The target is DNA end protector protein.

Target sequence: MARKVQKELTPAESVKIVKKLVKDKKRINKADWIPGNIIYTYYLAKDMTQVYDRTPLVLILRRNKTHTLGLNFHWVPFKMRDNLARYILKLNKKNIEQGKPLEFSYRQLKPILKNYGYAPCIRLYINHRFRSSGTVIPPDRLVEVARLRTETFTKGKYTAEQLYAKAVKDGRRRAKARKRKK

Starting minibinder sequence: MTELEKMALYQNLETEMRQVLEAYLFDGPITKEEAEAALQRKLDFMKKKGFSDEFIESVRESLEEKIN

In silico complex, binder last:
């Protein structure tokens, strides 16, 4: 049975993990920006007035020439990240055994993300705002890296957990109150 | 509304706006004009809910960058 007892990483622990990942991995290139790859990189958002994550951990869901739709694990509530990471790895067991990139259908994932309240974790990125010096995360490091915490994600007066919990509750209330046809 | 309540409401509206942008920018069914109209309705709702004109304008600028 999955346990929810994982500790949050300290800033020092996070820095150590990031340094190891950067030291051990070659630079990401354009060919690495494909659905299913997990990218740890810098993103320079134009608007930093709200919650802002400069170093997102992005599972690429869809990508075209100008935009990337991705799941940012840092937006996933900390207690749920382990379960989500393990679920993604389970879906891709054969590819992992063969050393292949993760493969999955965004169409298959979208309802699951919606049902568990992960929809706010799906972010839209402008491609030219990513730095080219990011790192592709190998599948065997996903559970470890998903534990990373970023101070820039909680810029403002509230933690990501406080904001996320309130946003999920309010979103359920909005969905219940709305009558929408077509 | 409290500041936390406004931030939470905005987070949900941002998700809805992202879904509109997704429908336009990837193989979705809507046109740019339809996306812009839907986004404008979200901005109008924010004004009705008491978000400042300054904040709404910053959101508008971000949306313009994302849709273009």
């Amino acid at each position: 049975m999955a346990r929810k007892v994982q500790k949050e990483l300290t800033p020092a622990e996070s820095v150590k993990i990031v340094k190891k990942l950067v030291k051990d991995k070659k630079r990401i290139n354009k060919a690495d920006w494909i659905p299913g790859n997990i990218i740890y990189t810098y993103y320079l958002a134009k608007d930093m007035t709200q919650v802002y994550d400069r170093t997102p951990l992005v599972l690429i869901l869809r990508r075209n020439k100008t935009h990337t739709l991705g799941l940012n694990f840092h937006w996933v509530p900390f207690k749920m990240r382990d379960n989500l990471a393990r679920y993604i790895l389970k879906l891709n067991k054969k590819n992992i055994e063969q050393g292949k990139p993760l493969e999955f259908s965004y169409r298959q994932l979208k309802p699951i993300l919606k049902n568990y309240g992960y929809a706010p974790c799906i972010r839209l990125y402008i491609n030219h705002r990513f730095r080219s010096s990011g790192t592709v995360i190998p599948p065997d490091r996903l559970v470890e890296v998903a534990r990373l915490r970023t101070e820039t994600f909680t810029k403002g007066k509230y933690t990501a957990e406080q904001l996320y919990a309130k946003a999920v509750k309010d979103g359920r209330r909005r969905a219940k109150a709305r009558k929408r046809k077509k | 509304m409290t500041e936390l309540e406004k931030m939470a409401l905005y987070q949900n509206l941002e998700t809805e706006m992202r879904q509109v942008l997704e429908a336009y920018l990837f193989d979705g069914p809507i046109t740019k004009e339809e996306a812009e109209a839907a986004l404008q309705r979200k901005l109008d709702f924010m004004k009705k809910k008491g978000f400042s004109d300054e904040f709404i304008e910053s959101v508008r600028e971000s949306l313009e960058e994302k849709i273009n």

All structures and binding changes described here are computed by a model that assesses predicted interfaces, and none is measured.

Round 1. What happens when the binder takes the swaps Met7 to Gln, Phe55 to Asn and Leu63 to Met?

Prediction: The effect is positive, and this variant becomes the parent sequence, the base for further swaps. In helix 1, Gln7 keeps methionine's contact with target Leu163 and adds target Val51. In helix 3, Asn55 only grazes target Gln50, where Phe55 rested, and position 63 still has no steady contact. Binder Ser58 also gains a hydrogen bond to target Asp47. No single swap can take the credit.

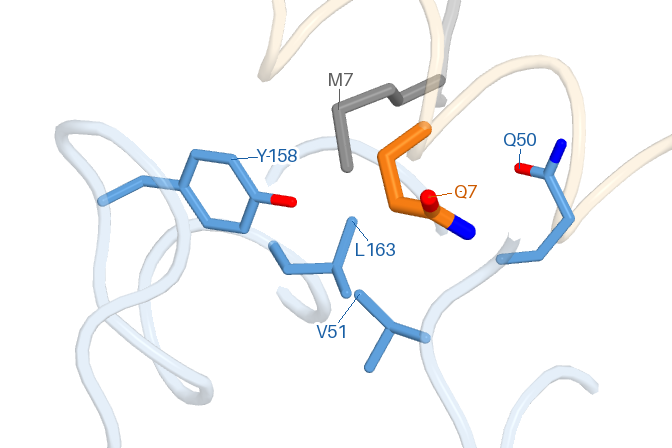
Binder Met7 to Gln near target Val51 and Leu163, with the old side chain gray, the new one orange and target residues blue. Each close-up shows one of several predicted models, with close polar atoms joined by dashes; the text counts only contacts that most of the models share.

Round 2. How does the binder fare with Leu4 to Lys, Ala8 to Ser, Arg18 to Tyr and Leu25 to Glu?

Prediction: The effect is strongly negative, and the parent sequence stays. The variant cannot be placed reliably on the target. In the parent, all four helix 1 residues make contact: Leu4 with target Tyr158 and Leu163, Ala8 with target Ala167, Arg18 with the backbone of target Ile122, and Leu25 with target Leu124. Polar replacements may spoil the packing, and tyrosine may miss arginine's backbone hydrogen bond.

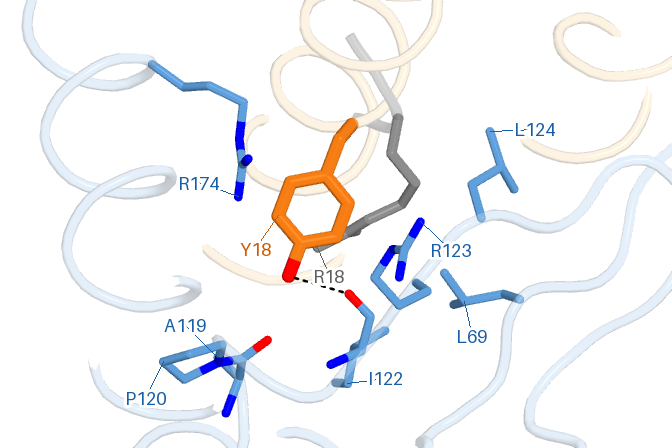
Binder Arg18 to Tyr, with target Leu69, Ala119 and Ile122.

Round 3. What follows from Gln7 to Met, Gln11 to Leu, Thr15 to Ile and Ser62 to Asp?

Prediction: The effect is about neutral, so the swaps are dropped. Binder Leu11 and Ile15 both reach target Pro120, and Leu11 also meets target Trp75. However, Gln11's hydrogen bond to target Arg123 goes, Met7 trades target Val51 for Tyr158, and Asp62 only skims target Asp47, which Ser62 touched. Nonpolar gains may offset polar losses.

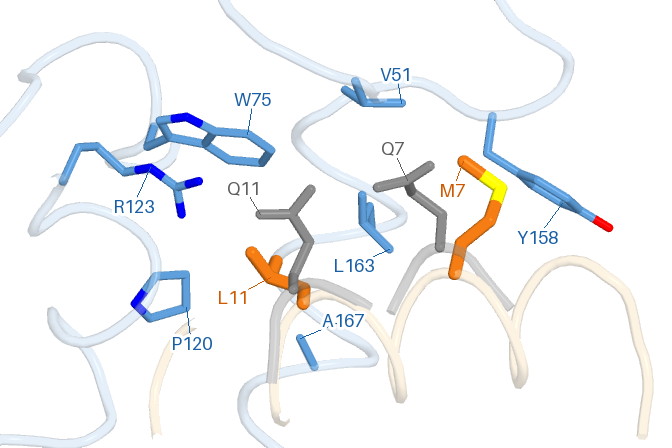
Binder Gln11 to Leu and Gln7 to Met, with target Trp75, Pro120, Arg123 and Leu163.

Round 4. What do Glu16 to Val and Glu22 to Asp, both in binder helix 1, do?

Prediction: They have a large negative effect and are discarded. No dependable binding arrangement emerges. In the parent, Glu16 forms salt bridges with target Arg174 and Arg178, while Glu22 pairs with target Arg62 and hydrogen-bonds to target Tyr106. Valine has no charge to offer, and aspartate, one carbon shorter than glutamate, may fall short of its partners.

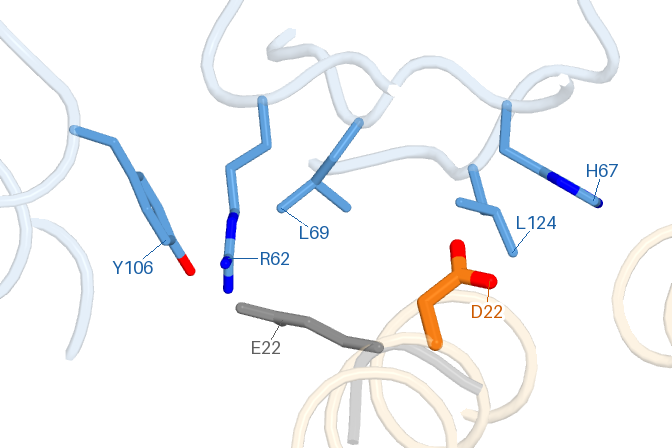
Binder Glu22 to Asp, overlaid on the parent's pose, with target Arg62, Leu69 and Tyr106.

Round 5. How do Ala8 to Asp, Leu13 to Ala and Glu61 to Lys affect the binder?

Prediction: Strongly negative is the result, and the parent sequence stands. The variant's position is uncertain, so only the old contacts offer clues. Binder Ala8 lies against target Lys166 and Ala167, where aspartate may not fit. Binder Glu61 touches target Lys46, which could repel a lysine. Binder Leu13 only brushes target Arg174, though it might support the binder's own fold.

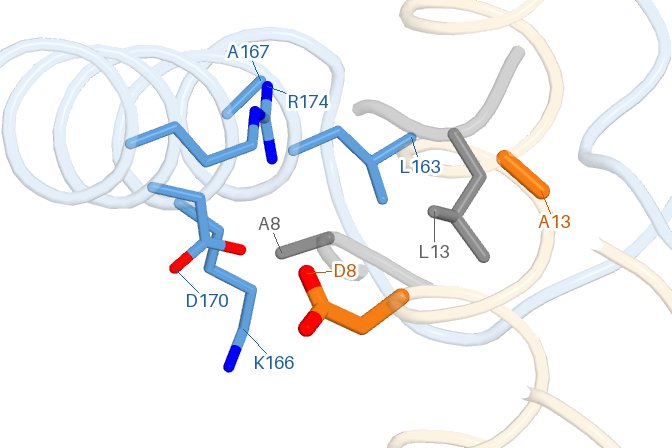
Binder Ala8 to Asp and Leu13 to Ala, with target Lys166, Ala167, Asp170 and Arg174.

Round 6. What comes of Lys6 to Val in binder helix 1 and Val59 to Phe in helix 3?

Prediction: The pair has a positive effect and joins the parent sequence. Neither new side chain touches the target steadily, and Val59's faint contact with target Asp47 and Gln50 disappears. Binder Asn55 gains a hydrogen bond to target Gln50, perhaps through a small shift of helix 3. Contacts at the swapped positions do not explain the gain.

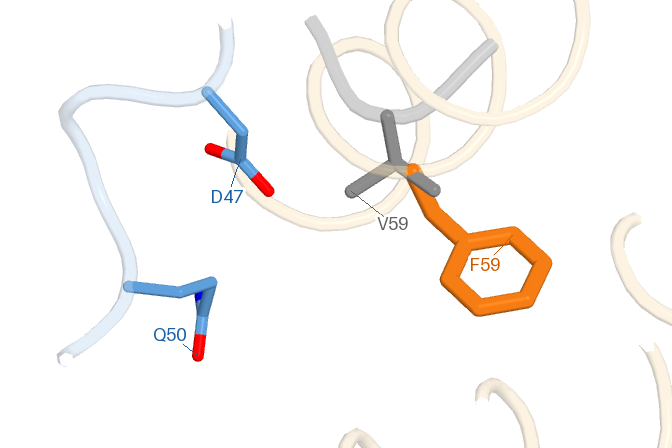
Binder Val59 to Phe, with target Asp47 and Gln50.

Round 7. What is the effect of Gln7 to Tyr, Glu16 to Arg and Ser58 to Ala?

Prediction: It is negative, and none is kept. Binder Tyr7 leaves target Leu163 for Gln50, Thr154 and Tyr158. Reversing the charge at binder position 16 removes the salt bridges to target Arg174 and Arg178, and Ala58 lacks the hydroxyl that serine can offer target Asp47 and Thr49. The lost polar bonds probably outweigh the new aromatic packing.

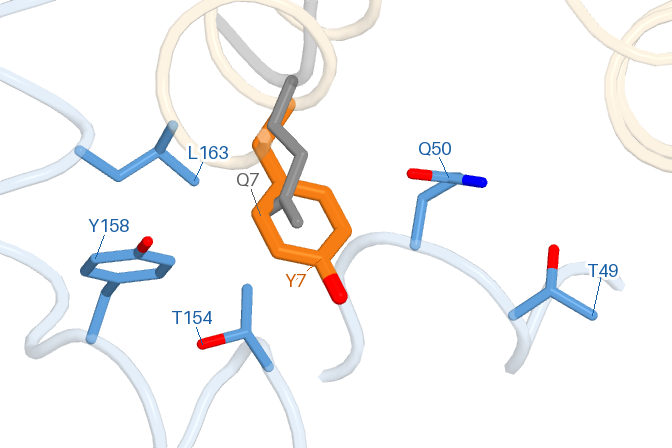
Binder Gln7 to Tyr, with target Gln50, Thr154, Tyr158 and Leu163.

Round 8. How does the binder respond to Leu4 to Val, Gln11 to Phe and Phe26 to His?

Prediction: The swaps are sharply negative in effect and are set aside. The model finds no convincing complex. In the parent, Phe26 nestles among target Arg62, Arg63, Asn64, His67, Leu69 and Leu124, a site that smaller, more polar histidine may fill poorly. Valine could also lose Leu4's reach to target Tyr158, and Phe11 could crowd the surface near target Trp75.

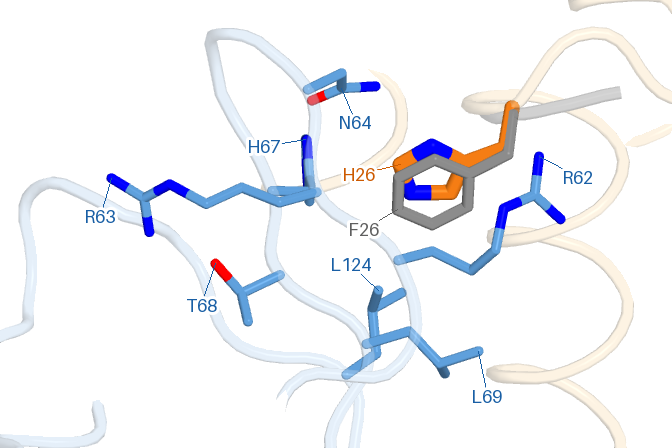
Binder Phe26 to His, overlaid on the parent's pose, with target Arg62, His67, Leu69 and Leu124.

Round 9. What results from Glu3 to Ile and Glu16 to Gln?

Prediction: A negative effect results, leaving the parent sequence unchanged. Binder Ile3 rests on target Tyr158 as glutamate did. Binder Gln16 is close to glutamate in size but uncharged, and it loses the salt bridges to target Arg174 and Arg178. That missing charge is the likelier cause.

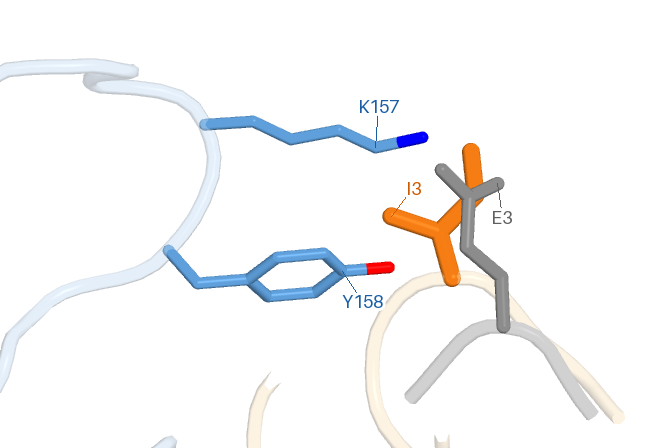
Binder Glu3 to Ile, with target Lys157 and Tyr158.

Round 10. What happens with Glu5 to Asn and Phe26 to Tyr?

Prediction: The effect is strongly negative, and both are dropped. The binder has no trustworthy placement. Its Glu5 only grazes target Lys166 in the parent, so suspicion falls on position 26. Tyrosine keeps the ring but adds a hydroxyl, which may lack room or a bonding partner near target Leu69 and Leu124.

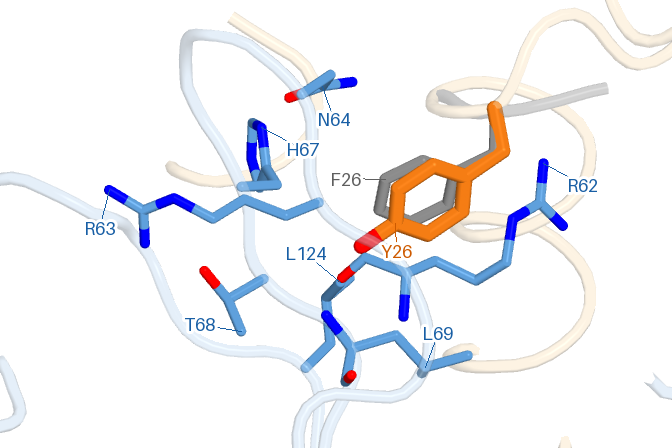
Binder Phe26 to Tyr, overlaid on the parent's pose, with target Asn64, His67, Leu69 and Leu124.

Round 11. How do Tyr10 to Phe, Gln11 to Leu, Glu16 to Asp and Ser58 to Glu work together?

Prediction: Their combined effect is negative, so the parent sequence is retained. Binder Asp16 preserves the salt bridges to target Arg174 and Arg178, Leu11 sits more closely against target Trp75, and Phe10 moves from target Gln50 to Thr49. The cost may lie in helix 3, which loses Ser58's hydrogen bonds to target Asp47 and Thr49 and Asn55's bond to target Gln50.

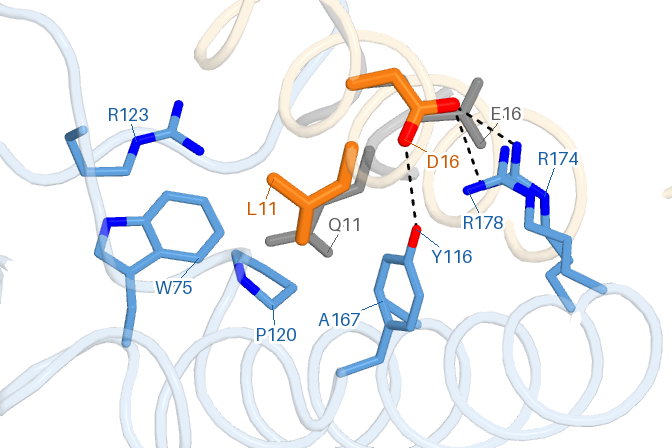
Binder Gln11 to Leu and Glu16 to Asp, with target Trp75, Pro120, Arg174 and Arg178.

Round 12. What do Leu13 to Trp and Leu25 to Tyr do to the binder?

Prediction: A large negative effect follows, and neither carries forward. The bound arrangement is unresolved. In the parent, Leu25 fits against target His67 and Leu124 while its backbone hydrogen-bonds to target Asn64, and Leu13 hardly meets the target. Bulky rings might disturb that fit or the packing between the binder's helices.

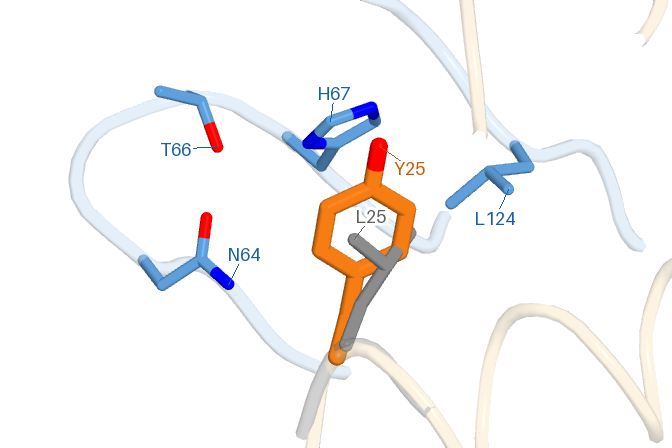
Binder Leu25 to Tyr, overlaid on the parent's pose, with target Asn64, His67 and Leu124.

Round 13. What follows from Thr2 to Ser, Gln19 to Asn, Pro29 to Glu and Ala37 to Lys?

Prediction: The effect is positive, and all four enter the parent sequence. In helix 1, Asn19 hydrogen-bonds to target Lys110, whereas Gln19 had no lasting partner. Loop positions 2 and 29 and helix 2 position 37 remain without steady contact. Salt bridges also form from binder Glu5 to target Lys166 and from binder Glu22 to target Lys110. Together these bonds may outweigh the new closeness of that lysine to binder Arg18, a like charge.

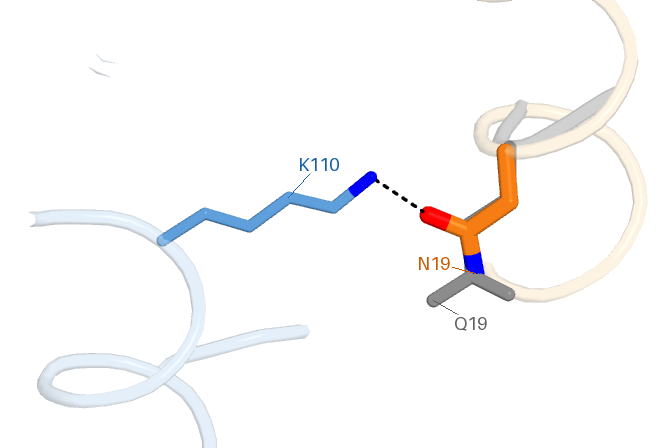
Binder Gln19 to Asn, with target Lys110.

Round 14. How does the binder fare with Glu22 to Asp and Phe26 to Leu?

Prediction: The pair proves strongly negative and is rejected. No reliable complex is modelled. In the parent, Glu22 bonds with target Tyr106 and Lys110, and both it and Phe26 lean on target Leu69. Each swap conserves chemical character but shrinks the side chain, suggesting that this patch depends on reach and shape.

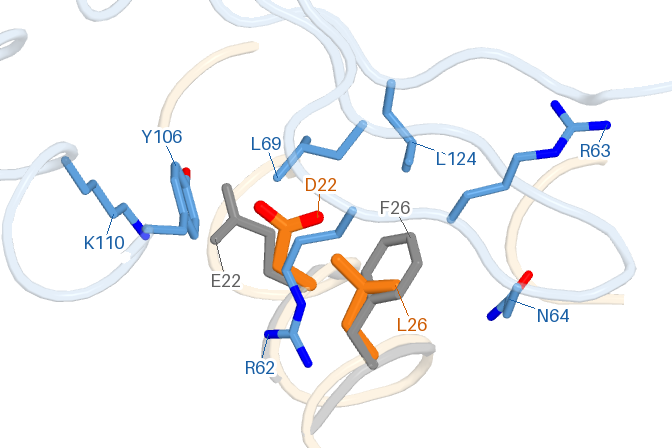
Binder Phe26 to Leu and Glu22 to Asp, overlaid on the parent's pose, with target Leu69, Tyr106, Lys110 and Leu124.

Round 15. What comes of Glu29 to Gly and Glu65 to Gln?

Prediction: The effect is heavily negative, and the parent sequence holds. In helix 3, Glu65 forms a salt bridge with target Arg129 and rests against target Lys46 and Ile126, but neutral Gln65 merely brushes them. Binder Glu5, Gln7 and Tyr10 lose contacts too. The missing charge may loosen the interface, although glycine, with no steady target contact, could also make its loop too flexible.

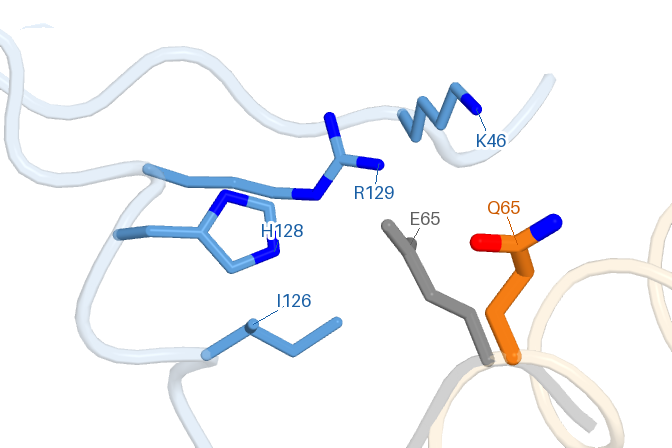
Binder Glu65 to Gln, with target Lys46, Ile126 and Arg129.

The best design overall comes from round 13 and also carries the swaps of rounds 1 and 6. Relative to the start, their combined predicted effect is strongly positive, and the interface is modelled with confidence.

Final sequence: MSELEVQALYQNLETEMRNVLEAYLFDGEITKEEAEKALQRKLDFMKKKGFSDENIESFRESMEEKIN

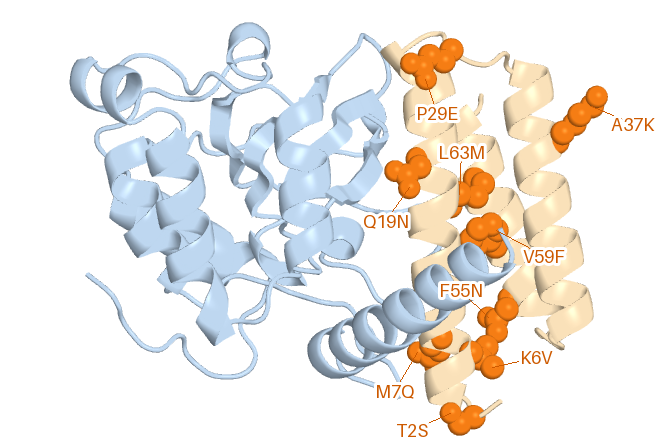
The whole final complex, with the target pale blue, the binder pale orange and side chains that differ from the start as orange spheres.

The predictions favor a binder whose helix 1 carries most of the interface through closely fitted side chains. Binder Leu25 and Phe26 cover the patch around target His67, Leu69 and Leu124, while binder Leu4 and the small Ala8 lie against the stretch from target Tyr158 to Ala167. Between them, binder Arg18 hydrogen-bonds to the target backbone.

They also favor acidic residues facing the target's basic ones: binder Glu16 for target Arg174 and Arg178, the full length of binder Glu22 for target Lys110 and neighboring Tyr106, and binder Glu65 for target Arg129. Small polar side chains at binder positions 19, 55 and 58 add hydrogen bonds.

The predictions count against variants that remove the negative charge at binder position 16 or 65, shorten Glu22, replace Leu25 with a charged or aromatic residue, or exchange Phe26 even for histidine, tyrosine or leucine. Extra nonpolar packing at position 11 brings no evident gain. Because every round combines swaps, these preferences are inferences, best supported where the pattern repeats, at binder positions 16, 22 and 26.